Designing a nanobody against a Gottesmanbacteria nucleotidyltransferase domain protein

A tryptophan on a helix, one turn from a phenylalanine, marks this site on a nucleotidyltransferase domain-containing protein from a Candidatus Gottesmanbacteria bacterium. The binder is a nanobody. All structures and outcomes here are computed, and none is confirmed by experiment.

Target sequence: MLQKIDIDKKVKNKVLNFAKLLEKSGIKADKIILYGSHVKGKAADYSDIDLCVVSSLFARNSDYYFKKIWHLAAEIDTSLEPIPFTQQELVDKYSTLSYEIRKYGVRII

Starting nanobody: QVQLVESGGGLVQAGGSLRLSCAASGSIDIIIRMGWYRQAPGKQRELVAAIKIDGSTKYADSVKGRFTISRDNAKNTVYLQMNSLKPGDTAVYYCNLWNKYGGYYDHYWGQGTQVTVSS

Predicted structure:
Amino acid sequence: MLQKIDIDKKVKNKVLNFAKLLEKSGIKADKIILYGSHVKGKAADYSDIDLCVVSSLFARNSDYYFKKIWHLAAEIDTSLEPIPFTQQELVDKYSTLSYEIRKYGVRII
Amino acid sequence: QVQLVESGGGLVQAGGSLRLSCAASGSIDIIIRMGWYRQAPGKQRELVAAIKIDGSTKYADSVKGRFTISRDNAKNTVYLQMNSLKPGDTAVYYCNLWNKYGGYYDHYWGQGTQVTVSS
Repeated sequence: MLQKIDIDKKVKNKVLNFAKLLEKSGIKADKIILYGSHVKGKAADYSDIDLCVVSSLFARNSDYYFKKIWHLAAEIDTSLEPIPFTQQELVDKYSTLSYEIRKYGVRII
Repeated sequence: QVQLVESGGGLVQAGGSLRLSCAASGSIDIIIRMGWYRQAPGKQRELVAAIKIDGSTKYADSVKGRFTISRDNAKNTVYLQMNSLKPGDTAVYYCNLWNKYGGYYDHYWGQGTQVTVSS
């Protein structure tokens, strides 16, 4: 873990429950990476929980998986905001978002 | 690459109504979230209302029950119906789009539209 910021246990538990629901629903997440305000230590209780969900499944049917993972996340907590990534997208050196996730993200799964 | 055009702001008396609209055009593939933020002088920009890819909505506590966000998917346009306006709603209102295009995720902001609520 490259970040030393303590993650709120409530946030971590929500992410773990989301990962279980994803797997039960047939979506194998290779990684789930927390980023944004929660990893920068500036999140309020009402802040969105920004998640990068990595799976090779997201290389195809992107609209379907986008909607599906957001619906599944809302079953856990409506503050969860999961974005689907492929590993290729995560390592894309020209993407500002991918750079932020790689540099500051905290891998939960 | 993406343009956001806001309209519908203006001057209104307390208790009145306004309807804001924001039309998005350009390199749009997947709209993750679209909505409205506002900024009053000397204050930080705050979320007002958003509609998410799954159709769910989110509102600031200060506007719940008074403001309604809606979306016309065919036009990539979001609307904010603002009822029972109060002087504290005075701010510049900014449209925000969170979009995925060509493997990239970006936020876009409109130029803002002034809403002024007189007492």

Numbering runs sequentially along each chain, without an antibody scheme. Initially, the binder's Ile32 and Ile53 lie against that aromatic pair, target Trp70 and Phe66, while its Arg33, Lys52 and Lys58 form salt bridges at target Asp48 and Glu81. Each mutant is made from the best binder so far, called the template.

Mutant 1. D54N changes a CDR2 aspartate that rests on target Trp70 and His71. Once it is made, the binder is predicted to grip about as tightly as the template does. The asparagine only grazes those residues and Ala74, and the edit is not kept.

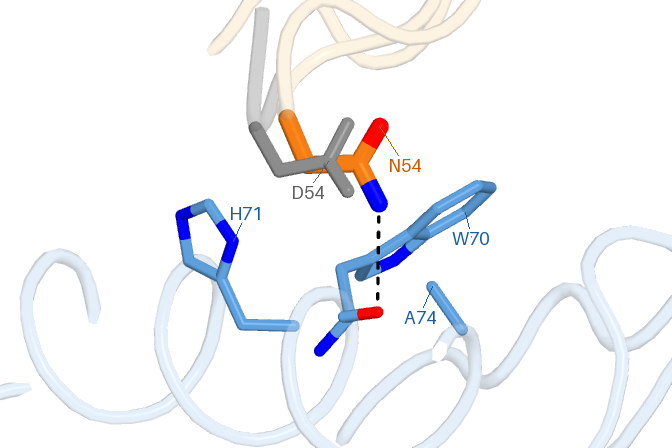
D54N, with the old side chain gray, the new one orange, and target Trp70, His71 and Ala74 blue. In every panel, a dashed line is a polar contact in that particular model; some don't hold up in repeat predictions, and the text doesn't count them.

Mutant 2. G103R replaces a CDR3 glycine that brushes target Glu89. In the prediction, this mutant seems to bind more strongly, and it becomes the template. The arginine only skims target Glu89 and Asp92, and contacts elsewhere are both gained and lost. Its positive charge may suit these acidic neighbours.

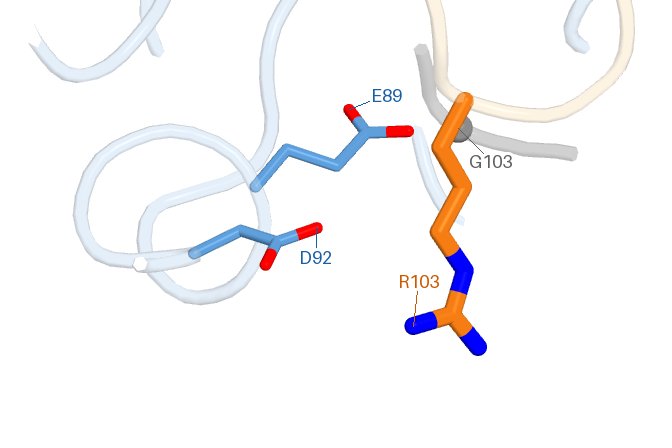
G103R beside target Glu89 and Asp92.

Mutant 3. D54N returns on the new template, where the aspartate still lies on target Trp70 and His71. The mutant shows better predicted binding and is carried forward. This time the amide hydrogen-bonds to the backbone of Trp70, suggesting that an edit's value can depend on the rest of the binder.

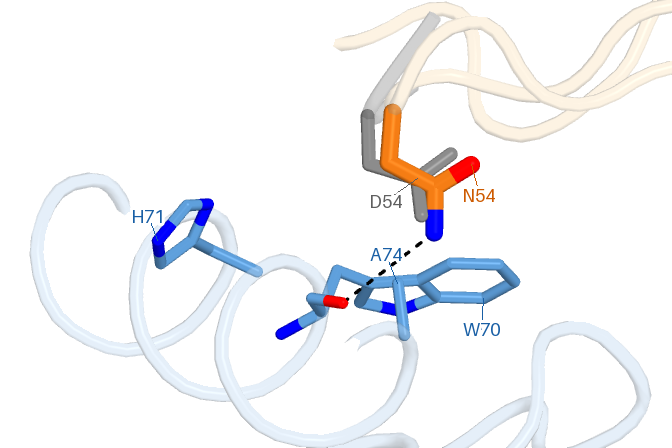
D54N beside target Trp70, His71 and Ala74.

Mutant 4. Y105G removes a CDR3 ring that sits against target Phe66, Ile83 and Leu97. Were the binder to take it on, the expected result would be a large loss of binding. Glycine makes no lasting contact, probably leaving this hydrophobic patch uncovered. The template stays.

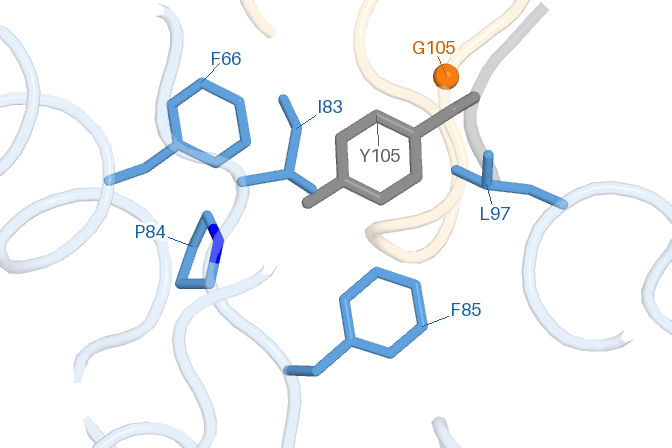
Y105G with target Phe66, Ile83, Pro84, Phe85 and Leu97.

Mutant 5. N99V, K100Y, R103G and D106N come together in CDR3. Binder Lys100 pairs with target Asp63 and leans on Phe66, while binder Arg103 engages target Glu89 and the Phe58 backbone; the other two lack steady contacts. Predicted affinity is reduced, so the template stands. The new tyrosine keeps Phe66 and hydrogen-bonds to Glu89, but both salt bridges disappear. That is a plausible cause, though no edit is isolated.

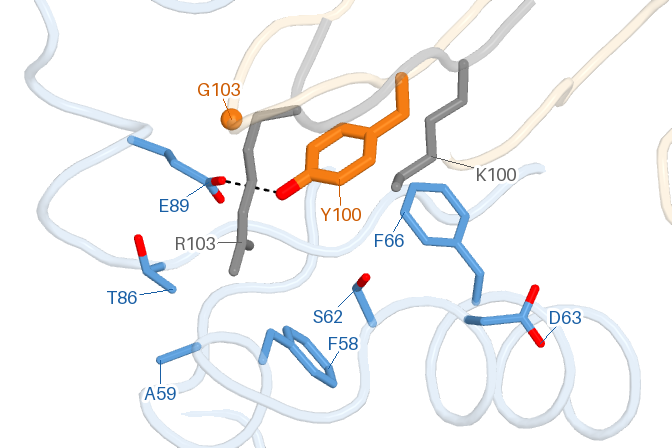
K100Y and R103G near target Phe58, Asp63, Phe66 and Glu89.

Mutant 6. Y105D puts an acid in place of the tyrosine on target Phe66, Ile83 and Leu97. The computed consequence is that binding worsens sharply, and the edit is dropped. Aspartate scarcely reaches Leu97, and binder Trp98 leaves target Trp70. A short, charged group likely suits this greasy surface poorly.

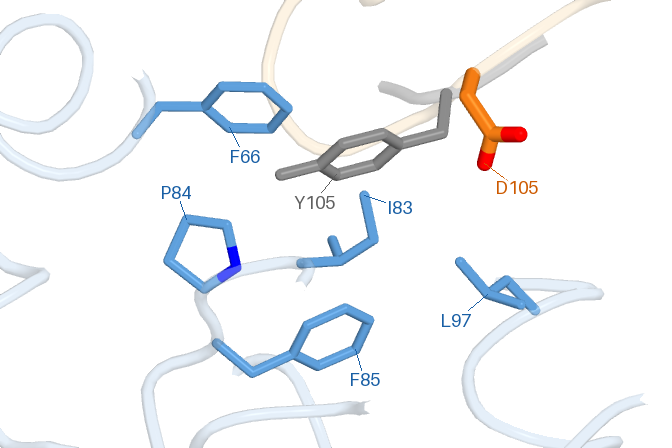
Y105D with target Phe66, Ile83, Pro84, Phe85 and Leu97.

Mutant 7. K100Y, R103G, D106N and H107D alter the binder's partners for target Asp63 and Glu89, plus two residues without steady contacts. With these edits made, the modelled grip is looser, and the template remains. The tyrosine meets target Phe66 and Glu89, but both salt bridges go, as does one between binder Arg33 and target Asp48. Lost charge pairing may again be responsible.

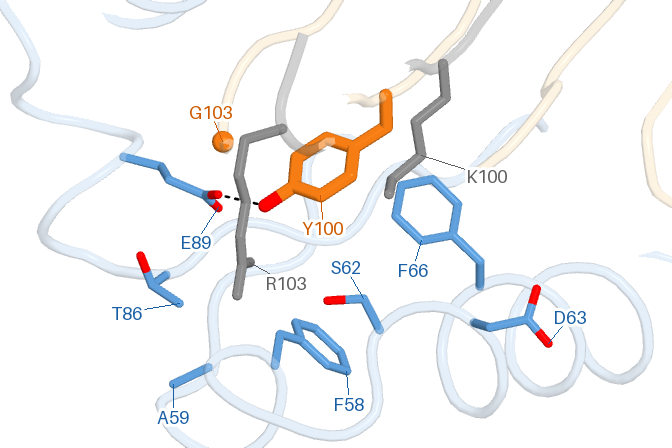
K100Y and R103G near target Phe58, Asp63, Phe66 and Glu89.

Mutant 8. Y104R swaps a CDR3 tyrosine that has no stable target contact in the template. The mutant appears to bind more strongly in the prediction and becomes the template. The arginine finds no steady partner either, so the contacts do not explain the gain.

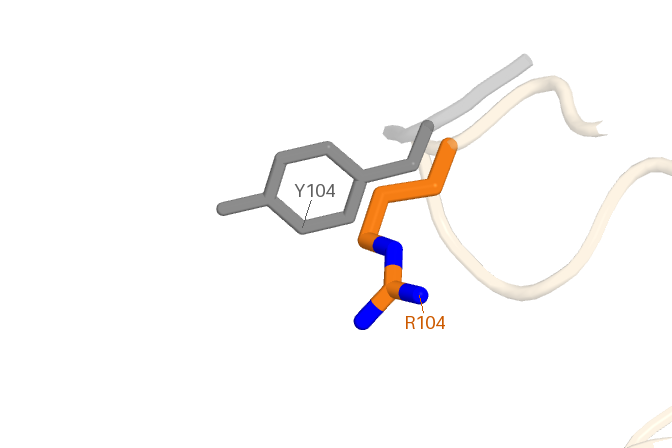
Y104R, with no target residue close enough to draw.

Mutant 9. I30R, R33Y, I53M and R103K span all three CDRs. On the target, the first isoleucine touches Asp63, Phe66 and Lys67, and the second Trp70. Binder Arg33 pairs with target Asp48 and Glu81, and binder Arg103 holds target Glu89 and Phe58. The mutant shows far poorer predicted binding and is discarded. It cannot be placed reliably on the target, so the cause stays open.

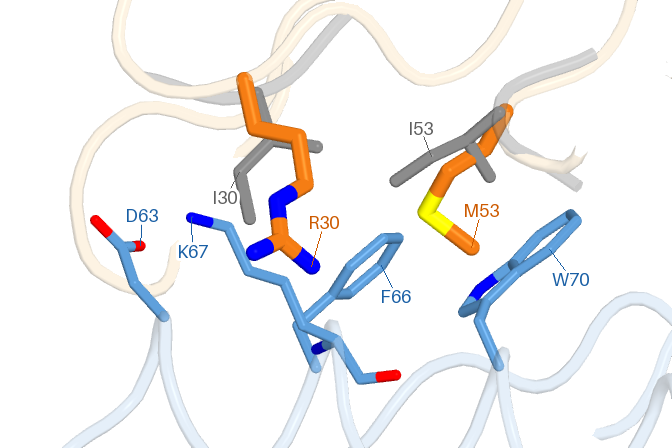
I30R and I53M laid onto the earlier design's pose, with target Asp63, Phe66, Lys67 and Trp70.

Mutant 10. I30L, N54Q, G102A and Y105F arrive together. On the target, the isoleucine contacts Asp63, Phe66 and Lys67, the asparagine Ala74, and the tyrosine Phe66 and Ile83, while the glycine grazes Ser62 and Asp63. Taking these on would be expected to improve binding, and all four enter the template. Leucine keeps the same partners, glutamine adds Trp70 and His71, phenylalanine adds Phe85, and alanine brushes Ser62. Broader packing may explain the gain, but no single edit can claim it.

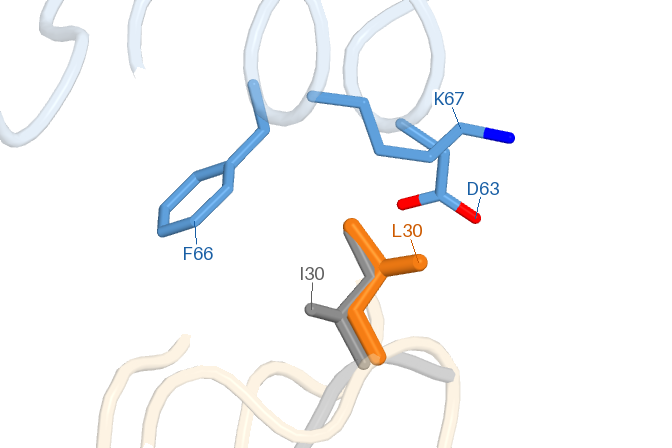
I30L with target Asp63, Phe66 and Lys67.

Mutant 11. L30Y changes the CDR1 leucine lying across target Asp63, Phe66 and Lys67. Computed affinity is greatly reduced, so leucine stays. Tyrosine retains only Phe66, and binder Lys100 loses target Ser62. The ring is probably too bulky to settle against this helix.

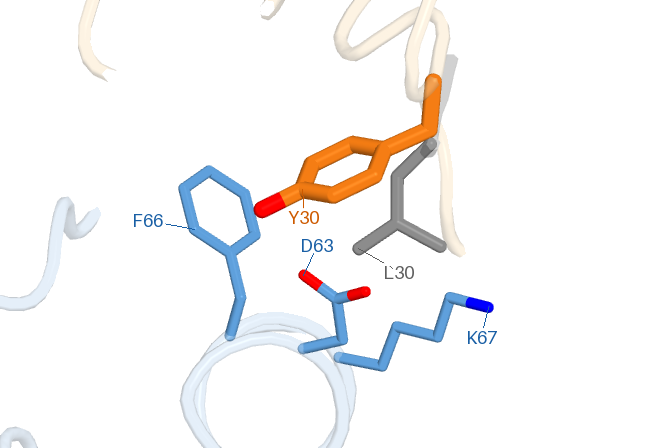
L30Y with target Asp63, Phe66 and Lys67.

Mutant 12. Q54S shortens the glutamine spanning target Trp70, His71 and Ala74. The predicted consequence is weaker binding, and the template is unchanged. Serine touches only His71, and binder Ile53 slips off target Phe66, suggesting that reach matters here.

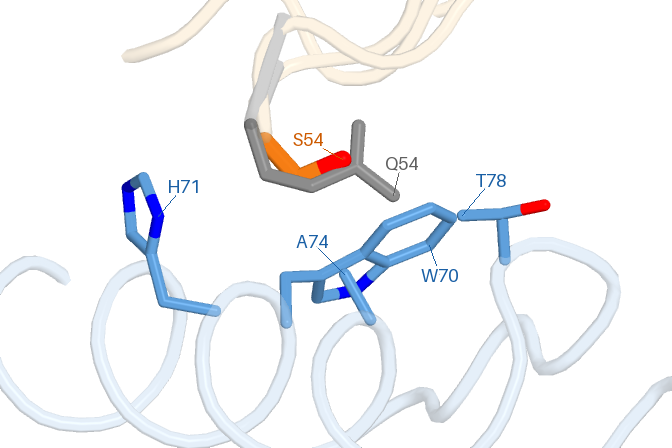
Q54S beside target Trp70, His71, Ala74 and Thr78.

Mutant 13. K52T, S56D, W98Y and F105S alter CDR2 and CDR3. On the target, the lysine engages Asp48, Glu81, Trp70 and Thr78; the serine Thr78; the tryptophan Trp70, Glu81 and Ile83; and the phenylalanine Phe66, Ile83 and Phe85. Once edited, the binder is predicted to grip far more loosely, and the set is rejected. No dependable binding arrangement emerges, perhaps because charge pairing and aromatic packing are disturbed together.

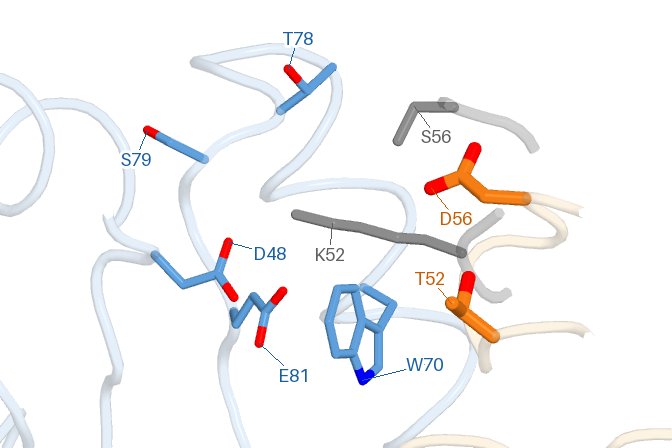
K52T and S56D with target Asp48, Trp70, Thr78, Ser79 and Glu81.

Mutant 14. K52I changes only the lysine that bridges target Asp48 and Glu81, lies on Trp70 and hydrogen-bonds to the Thr78 backbone. As modelled, the mutant seems to bind far less strongly, so lysine stays. Again the binder has no trustworthy placement. Isoleucine offers neither charge nor a side-chain hydrogen bond, which likely accounts for the loss.

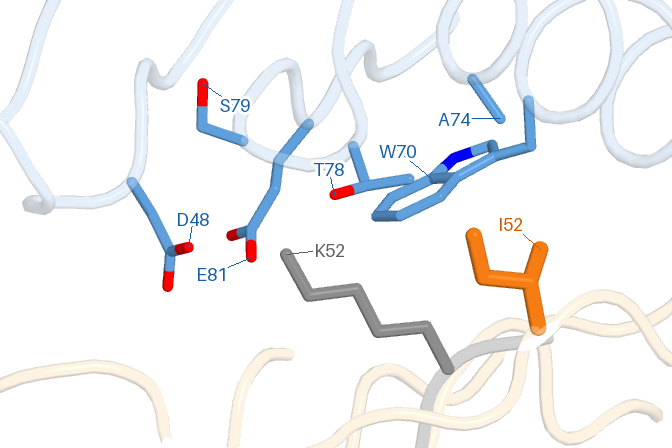
K52I with target Asp48, Trp70, Thr78 and Glu81.

Mutant 15. K100E reverses the charge of a lysine that pairs with target Asp63, hydrogen-bonds to Ser62 and rests on Phe66. The mutant shows poorer computed binding and is set aside. Glutamate loses those contacts and sits near Asp63, where the two acids probably repel.

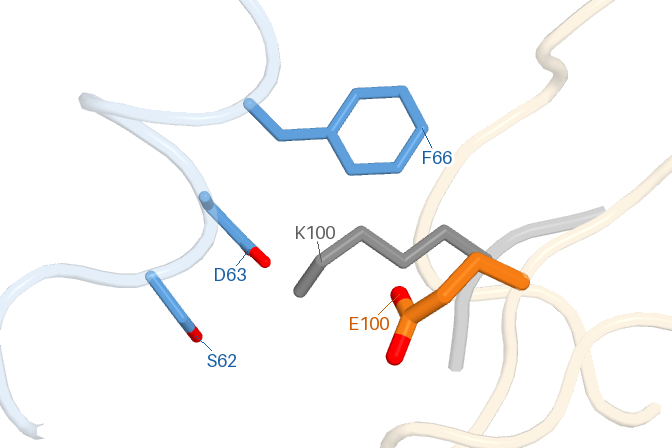
K100E beside target Ser62, Asp63 and Phe66.

Mutant 16. Q54M exchanges the glutamine on target Trp70, His71 and Ala74 for a nonpolar chain. Were the binder to adopt it, a loss of binding is predicted, so glutamine remains. Methionine keeps Trp70 and His71 but trades Ala74 for Lys67. Length alone seems insufficient, and an amide may better suit this partly polar spot.

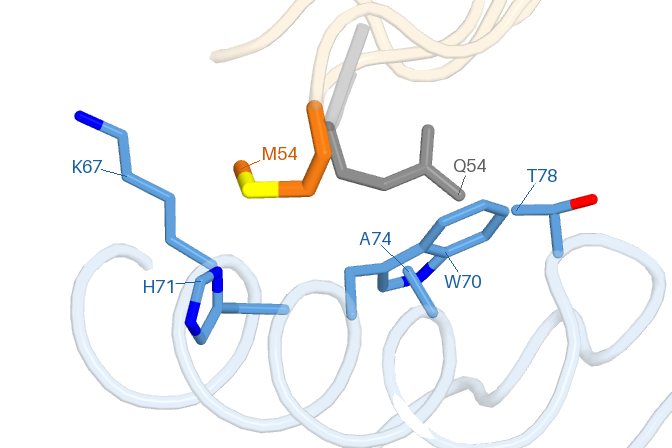
Q54M beside target Lys67, Trp70, His71, Ala74 and Thr78.

Mutant 17. I53L, K100Y, R103G and F105Y change the isoleucine on target Phe66 and Trp70, the partners of target Asp63 and Glu89, and the ring on target Phe66, Ile83 and Phe85. Predicted affinity is much reduced, and the template stands. Binder positions 53 and 105 keep their partners, but both salt bridges vanish and binder Leu30 loses target Asp63 and Lys67. This echoes mutants 5 and 7 without singling out an edit.

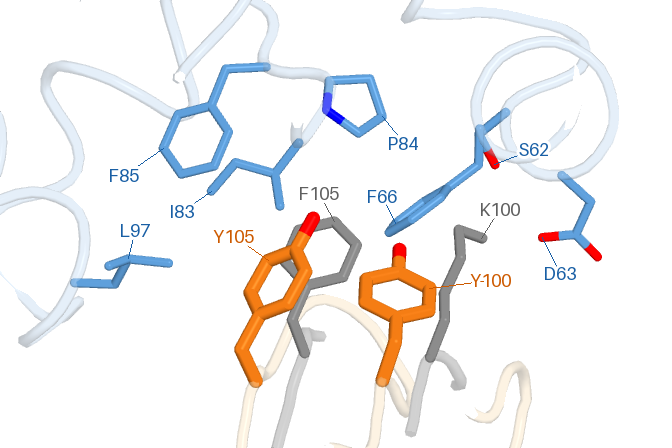
F105Y and K100Y near target Asp63, Phe66, Ile83, Phe85 and Leu97.

Mutant 18. I53W enlarges the CDR2 isoleucine against target Phe66 and Trp70. The modelled consequence is far weaker binding, and the edit is not kept. Tryptophan adds target Lys67, but binder Leu30 loses target Asp63 and Lys67, and binder Gln54 loses target Ala74. The large ring may crowd its neighbours out.

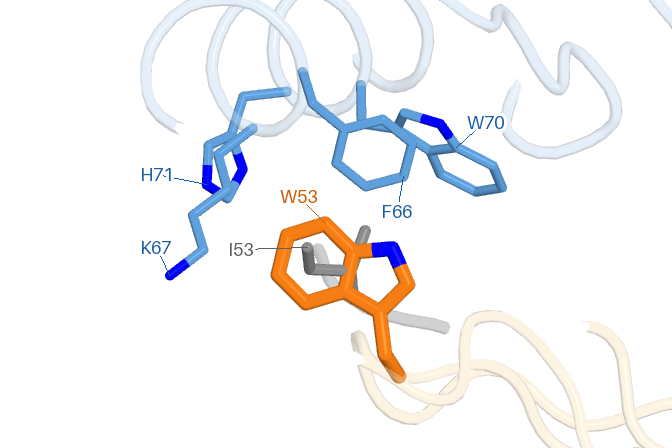
I53W with target Phe66, Lys67, Trp70 and His71.

The best design is mutant 10, predicted to bind far better than the start, with a confidently modelled interface. Relative to the starting nanobody, it carries I30L, D54Q, G102A, G103R, Y104R and Y105F.

Final nanobody: QVQLVESGGGLVQAGGSLRLSCAASGSIDLIIRMGWYRQAPGKQRELVAAIKIQGSTKYADSVKGRFTISRDNAKNTVYLQMNSLKPGDTAVYYCNLWNKYARRFDHYWGQGTQVTVSS

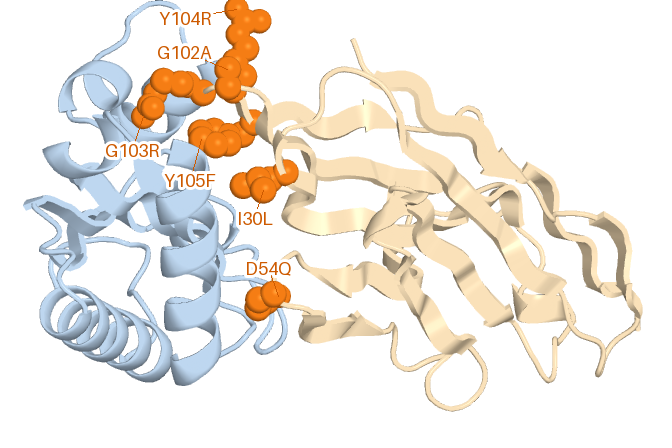
The final complex, with the target pale blue, the binder pale orange and side chains that differ from the start as orange spheres.

The predictions favor a hydrophobic core flanked by positive charge. Binder Leu30, Ile32, Ile53, Trp98 and an aromatic ring at 105 together cover target Phe66, Trp70, Ile83 and Phe85, with glutamine at binder position 54 reaching along the helix. On one flank, binder Lys52, Arg33 and Lys58 meet the acidic patch of target Asp48 and Glu81. On the other, binder Lys100 and Arg103 pair with target Asp63 and Glu89. Binder Arg104 is also favored, for no evident reason. In the binder, the predictions argue against bulky rings at 30 or 53, glycine or aspartate at 105, serine or methionine at 54, and giving up the positive charges at 52, 100 or 103.